# Swapping residues in a minibinder against a Mop domain-containing protein

The target is a Mop domain-containing protein from Bacteroidota.

Target sequence: MNTFKGTIQSIETNGSLSLVKIEVQTLIFSTVVIETPHTAPYLKKGTTIHILFKETEVVIGKNTDHLVSMQNKVQGEISKIEKGALLSKLILHTAIGELTAIITSNAIEQLNLQEGEHVVAMIKTNEIMLSK

Starting binder sequence: SLEEEIKIVNALGRLLFRIWEEEIDEVLENGSSEERDKALAKFFKLDRGYKKFKNSVLQKLIEQQEEEKKKKKQ

Modelled complex:
Amino acid sequence: MNTFKGTIQSIETNGSLSLVKIEVQTLIFSTVVIETPHTAPYLKKGTTIHILFKETEVVIGKNTDHLVSMQNKVQGEISKIEKGALLSKLILHTAIGELTAIITSNAIEQLNLQEGEHVVAMIKTNEIMLSK
Amino acid sequence: SLEEEIKIVNALGRLLFRIWEEEIDEVLENGSSEERDKALAKFFKLDRGYKKFKNSVLQKLIEQQEEEKKKKKQ
Repeated sequence: MNTFKGTIQSIETNGSLSLVKIEVQTLIFSTVVIETPHTAPYLKKGTTIHILFKETEVVIGKNTDHLVSMQNKVQGEISKIEKGALLSKLILHTAIGELTAIITSNAIEQLNLQEGEHVVAMIKTNEIMLSK
Repeated sequence: SLEEEIKIVNALGRLLFRIWEEEIDEVLENGSSEERDKALAKFFKLDRGYKKFKNSVLQKLIEQQEEEKKKKKQ
């Protein structure tokens, strides 16, 4: 589990949905949760919280300027590639710490990913969970 | 009701993250590639069912918002 400690910076609520922005060191993460400040009192500006996302929900991009709708982008350097038959584990060094991705081994080959290479880790807003 | 479904989907989401922490984190740290792939395949079955249910709830919330907009325009 990728886990990073941060602080809720802002909350925008409409109906039963909230767009939450979390400051993690120098980065801002966005998540959409099916909770509101009324249904989940922890949802307020200044709350210390953990952001969590599964290694399998990390998308790896080669290059920095992707024209995609992914809101959460973390630049990093590949420190280790643990190749498997179908799935491979990538460990990135990033400004917020180590970040792990699990992608297909075919994707590593197709993108020619190598240790030492600079990449962008991307995570969908709806794949980030908040935990106290 | 939709309110009950929201509570259930949120509880299931927390449960799946707990299962990951208890079962997947260990095999990612200490398991073989084969052990990892097997554990992830088992988890994917649960996660697919959860994501299908979550998407159903999100679709109902969007439809509810569209119906409210139509009533306000009348």

All structures and outcomes here come from computation, and none has been measured in an experiment.

## Trial 1: R36→P, F43→Y, K54→F

Binder R36 hydrogen-bonds to the backbone of target L87, and F43 rests against target K54. The binder's own K54 touches target I34 and bonds to target N126's backbone.

Predicted affinity is lower, so the starting design stays. Y43 adds a hydrogen bond to target K54, but P36 and F54 lose both backbone bonds. Those losses may outweigh the addition, and proline may also strain the helix.

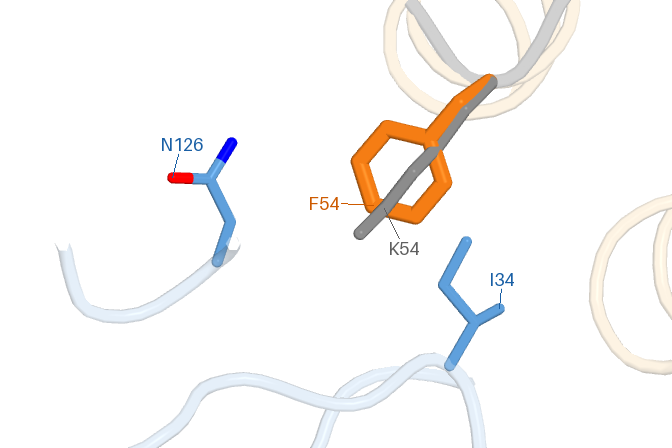
Binder K54→F beside target I34 and N126, with the old side chain gray, the new one orange and target residues blue. These views use one predicted model apiece and draw its polar contacts as dashes; only those that persist from model to model count as bonds in the text.

## Trial 2: W20→E, D47→W, Q65→H

Binder W20 lies against target M1, K54, E55 and T56, hydrogen-bonding to E55. D47 sits near the similarly charged target E57, and Q65 grazes target N14.

The predicted loss is large, and the swaps are dropped. The binder cannot be placed reliably. Replacing a broad ring with an acid beside target E55 is one plausible cause.

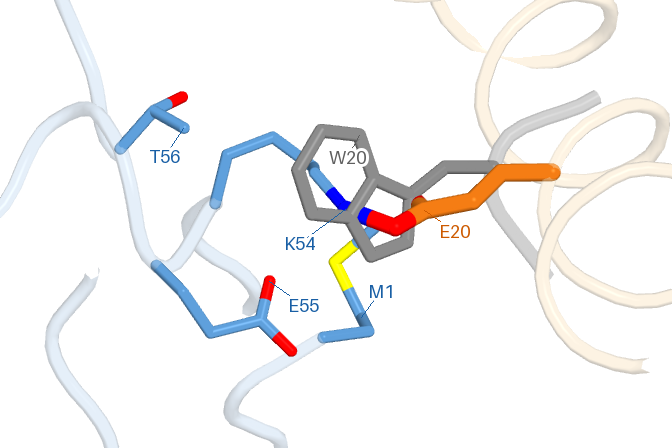
Binder W20→E with target M1, K54, E55 and T56.

## Trial 3: G13→V, W20→Y

Binder G13 scarcely reaches target M129, while W20 covers target M1 and K54 through T56.

The pair is computed to be favorable and becomes the best design so far. V13 packs against target M129. Y20 gives up target T56 but hydrogen-bonds to both the backbone and side chain of target E55. Either the added nonpolar contact or the extra bond could be responsible.

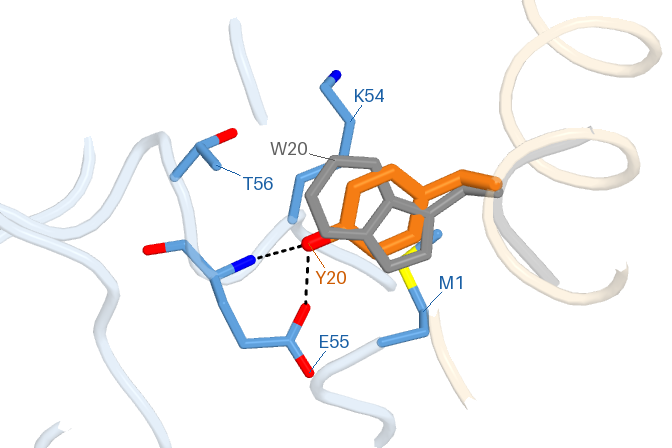
Binder W20→Y with target M1, K54, E55 and T56.

## Trial 4: E21→M, K54→Y, Q65→I

Binder E21 touches target M1, while binder K54 and Q65 only brush target N126 and N14, respectively.

Predicted affinity is about the same, and nothing is kept. M21 reaches target L52 as well as M1, and Y54 meets target I34. Binder L58 leaves I34, so packing there may be merely redistributed.

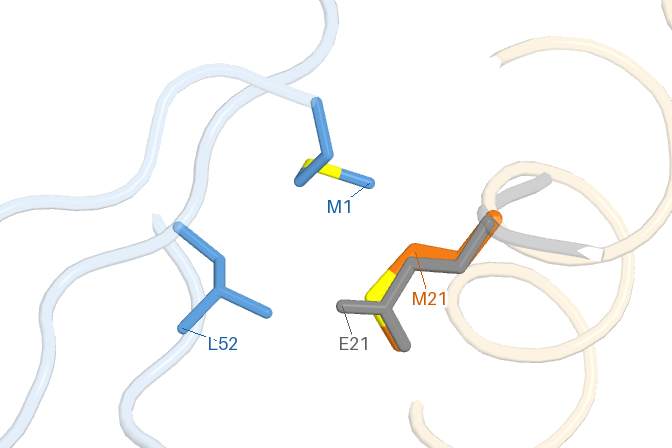
Binder E21→M beside target M1 and L52.

## Trial 5: F44→E, D47→Y

Binder F44 rests on target T56, and D47 lies near target E57.

A large predicted loss rules out the pair. E44 forms a salt bridge with target K54, and Y47 contacts target K54, E57 and E127. However, the binder shifts, and its F17 loses target M1 and M129. The new contacts probably fail to repay that lost packing.

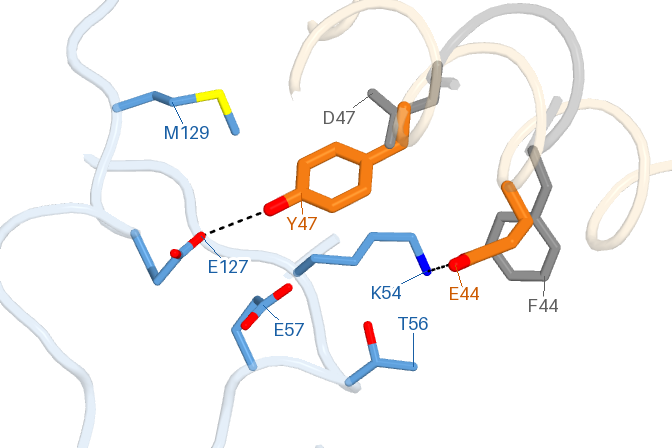
Binder D47→Y and F44→E near target K54, T56, E57 and E127, with the old binder laid onto the new pose.

## Trial 6: N10→D, D47→N

Binder N10 hydrogen-bonds to target I34's backbone and touches target E35. D47 neighbors target E57.

Predicted affinity is far lower, and both swaps are discarded. D10 loses the backbone bond and puts a negative charge beside target E35. That likely costs more than neutral N47 saves by removing a repulsion.

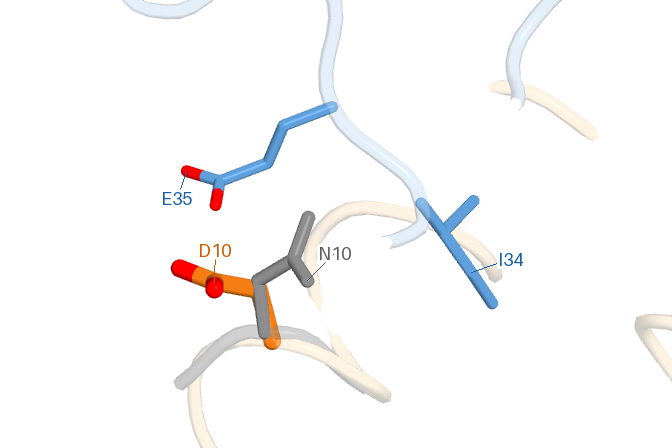
Binder N10→D beside target I34 and E35.

## Trial 7: K54→Y, L61→N

Binder K54 skims target N126, and L61 leans on target S16.

The prediction hardly moves, so neither swap is retained. Y54 packs against target I34 and N61 hydrogen-bonds to target S16. These additions may be offset as binder V13 and L58 lose target M129 and I34, respectively.

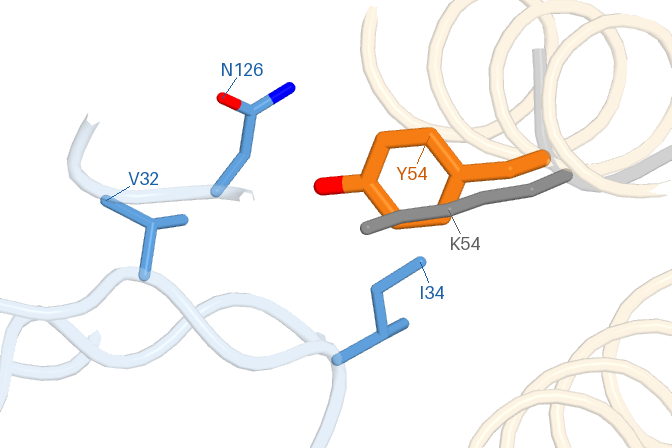
Binder K54→Y among target V32, I34 and N126.

## Trial 8: F17→Y, L40→E

Binder F17 sits on the nonpolar target residues M1, L52 and M129, and L40 touches target T56.

Computed to be strongly unfavorable, the pair is set aside. No dependable binding arrangement emerges. Both swaps put polar groups where nonpolar ones packed, which may mean shedding water without finding a replacement partner.

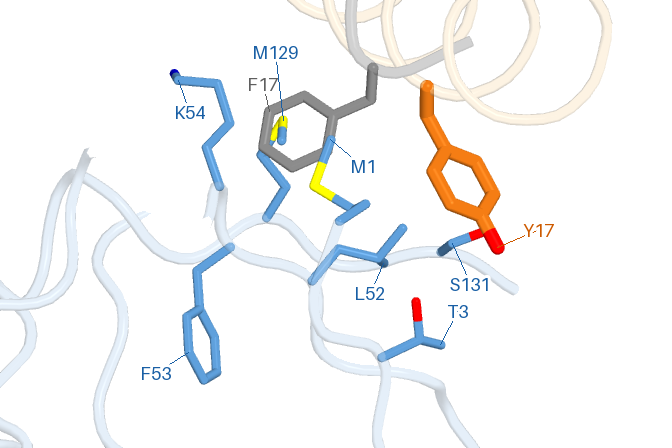
Binder F17→Y amid target residues including M1, L52 and M129.

## Trial 9: N10→L, D47→Q

Binder N10 bonds to the target backbone at I34, while D47 sits close to target E57.

The result is a large predicted loss, and neither swap stays. The binder's placement is uncertain, but leucine's side chain cannot make asparagine's hydrogen bond, which may contribute.

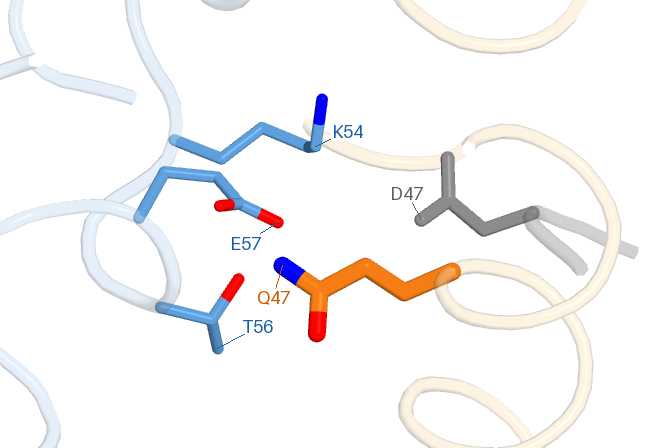
Binder D47→Q near target K54, T56 and E57, with the variant laid onto the earlier design's pose.

## Trial 10: F17→L, D37→F

Binder F17 covers target M1, L52 and M129, whereas D37 hardly meets target L86 and L87.

Predicted affinity is lower, so the pair is dropped. L17 keeps the same partners and F37 packs against both leucines, but binder R36 loses its bond to target L87. That loss, or looser filling by the smaller L17, could explain the result.

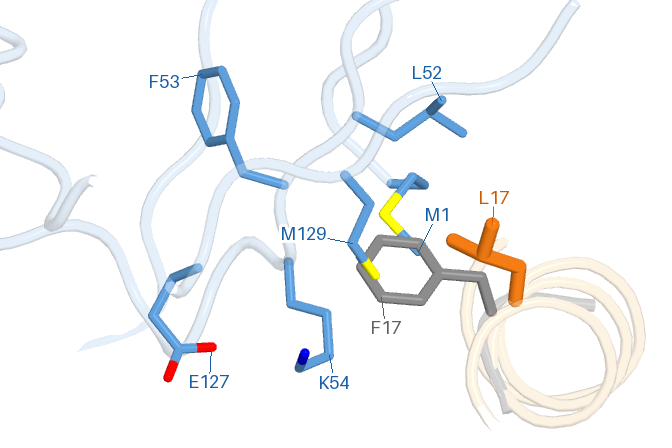
Binder F17→L with nearby target residues including M1, L52 and M129.

## Trial 11: N10→R, F17→L, K54→L

Binder N10 contacts target I34 and E35, F17 spans target M1, L52 and M129, and binder K54 grazes target N126.

This set gives far lower predicted affinity and is discarded. R10 keeps the backbone bond and forms a salt bridge with target E35, but binder R14 loses its own bridge there. L17 misses target M129. The design seems to exchange salt bridges while giving up packing.

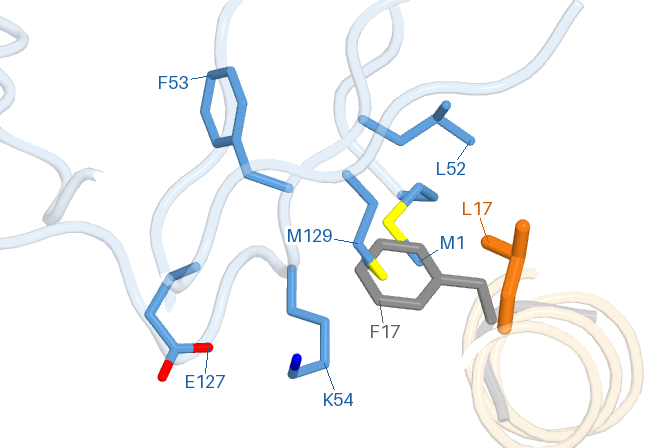
Binder F17→L shown against target M1, L52, F53 and M129.

## Trial 12: V9→A, E29→D, K73→N

Binder V9 and E29 lightly touch target I34 and K89, respectively, and K73 has no lasting partner.

With predicted affinity essentially unchanged, the best design so far stands. D29 gains a salt bridge to target K89, while A9 and N73 make no stable contact. Competition from water may leave that bridge worth little.

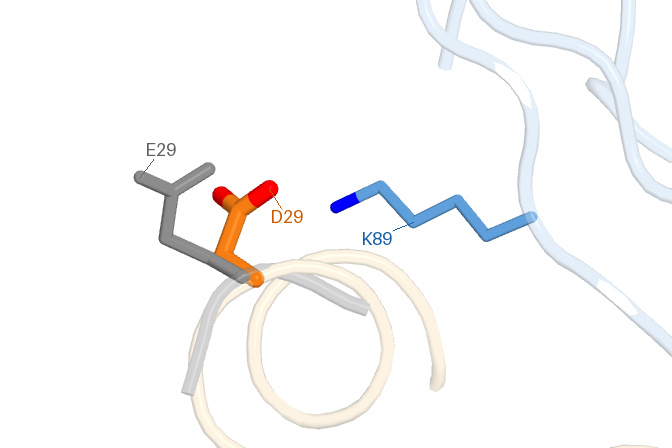
Binder E29→D beside target K89.

## Trial 13: F17→V, R36→F

Binder F17 packs against target M1, L52 and M129, and R36 bonds to target L87's backbone.

The swaps are computed to be highly unfavorable and are not kept. V17 no longer reaches target L52, and F36 trades the hydrogen bond for contact with target I102. Both the shorter reach and the missing bond may matter.

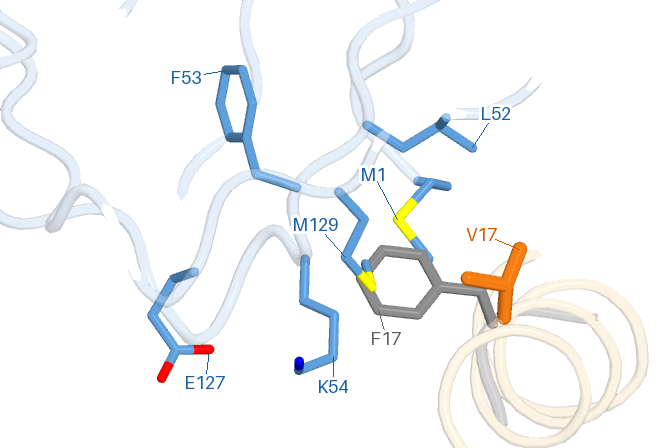
Binder F17→V among target residues including M1, L52 and M129.

## Trial 14: I6→F, Q65→M

Binder I6 rests on target I34, and Q65 just reaches target N14.

A predicted loss follows, so both swaps go. F6 touches target S16 as well as I34, while M65 has no consistent partner. The contacts do not readily explain the decline.

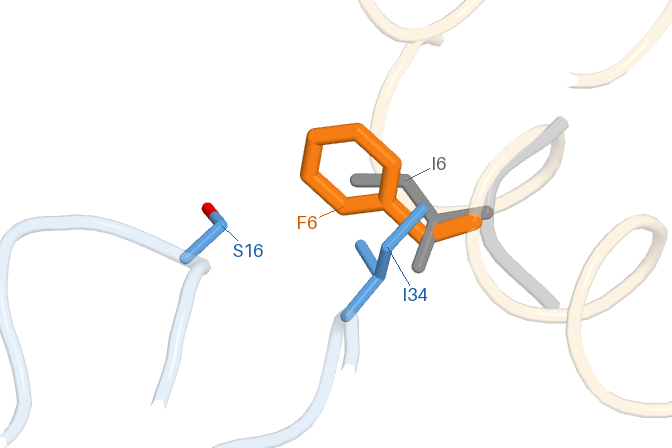
Binder I6→F beside target S16 and I34.

## Trial 15: E4→A, E21→M, K54→Y

Binder E4 makes no lasting contact, E21 touches target M1, and binder K54 brushes target N126.

Predicted affinity is higher, and all three swaps join the best design so far. M21 adds target L52 and Y54 meets target I34, plausibly suiting those nonpolar surfaces. Yet the same two swaps brought no gain alongside Q65→I in trial 4, and A4 has no stable target partner, so the contacts leave the difference unexplained.

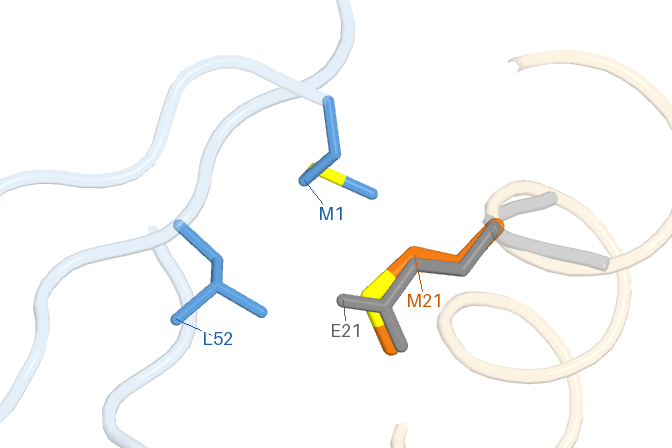
Binder E21→M with target M1 and L52.

## Trial 16: D37→Y, K51→G

Binder D37 skims target L86 and L87, while K51 forms salt bridges with target E57 and E127.

Predicted affinity is much lower, and the pair is rejected. Y37 packs against target L86, but binder R36 loses its backbone bond, as it did with F37. Glycine removes both salt bridges and may loosen the helix, probably adding to the cost.

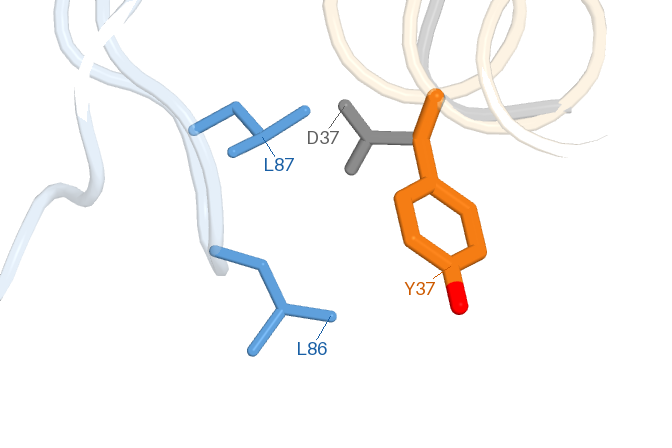
Binder D37→Y beside target L86 and L87.

## Trial 17: G49→P, Q65→I

Binder G49 has no regular target partner, and Q65 grazes target N14.

The pair brings a predicted gain and is carried forward. I65 now packs against target N14, while P49 stays off the interface. The packing may help, although I65 made only faint contact in trial 4. Proline might alter the helix's shape, but neither swap is tested alone.

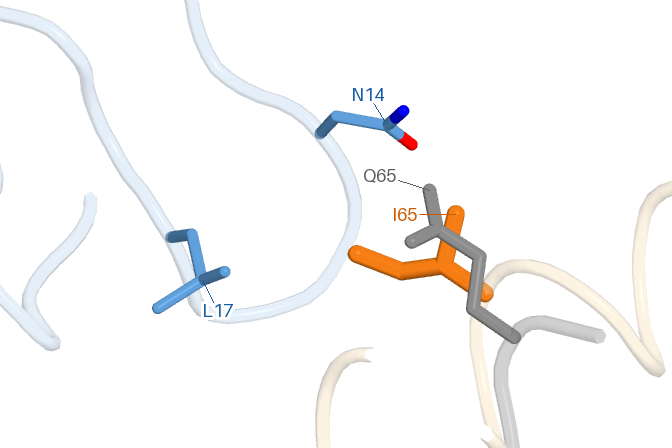
Binder Q65→I near target N14 and L17.

## Trial 18: D25→K, R36→W

Binder D25 touches target M1 and bonds to its backbone, despite the nearby negative charge of target E55. R36 bonds to target L87's backbone.

The combination is computed to be unfavorable and is dropped. K25 loses stable contact, and W36 lies against target E82, S88 and K89. That packing apparently cannot replace the lost hydrogen bonds.

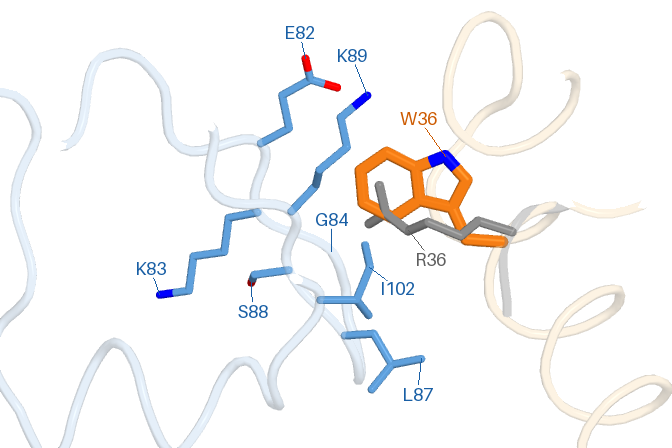
Binder R36→W among target residues including E82, L87, S88 and K89.

## The final design

The overall best comes from trial 17 and carries E4→A, G13→V, W20→Y, E21→M, G49→P, K54→Y and Q65→I. Its predicted affinity is far higher than the starting design's, and its interface is modelled with confidence.

Final binder sequence: SLEAEIKIVNALVRLLFRIYMEEIDEVLENGSSEERDKALAKFFKLDRPYKKFYNSVLQKLIEQIEEEKKKKKQ

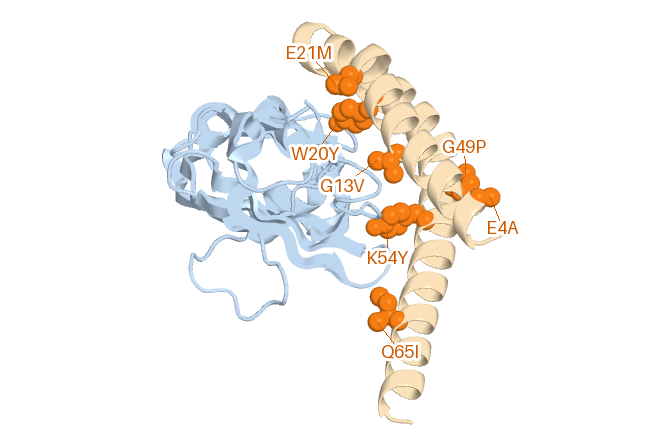
The whole final complex, with the target pale blue, the binder pale orange and side chains that differ from the start as orange spheres.

## What this target wants from a binder

Because swaps always come in groups, these preferences are inferences. On the binder's first helix, the predictions favor phenylalanine at 17 against target M1, L52 and M129, with methionine at 21 alongside. They also favor a hydrogen-bonding aromatic ring at 20, facing target E55. On the second helix, the favored design keeps nonpolar L40 and F44 on target T56, Y54 on target I34, and I65 on target N14.

Among polar contacts, the predictions favor retaining binder N10, D25 and R36, which bond to the target backbone at I34, M1 and L87, respectively. They also favor a positive charge at binder 51 for target E57 and E127.

Predicted losses accompany smaller or more polar residues at binder 17, acids at 10, 20, 40 or 44, and aromatic rings at 36 or 37. Every combination replacing binder D47 also fares far worse, so the predictions give no support for removing it merely because it sits near a like charge.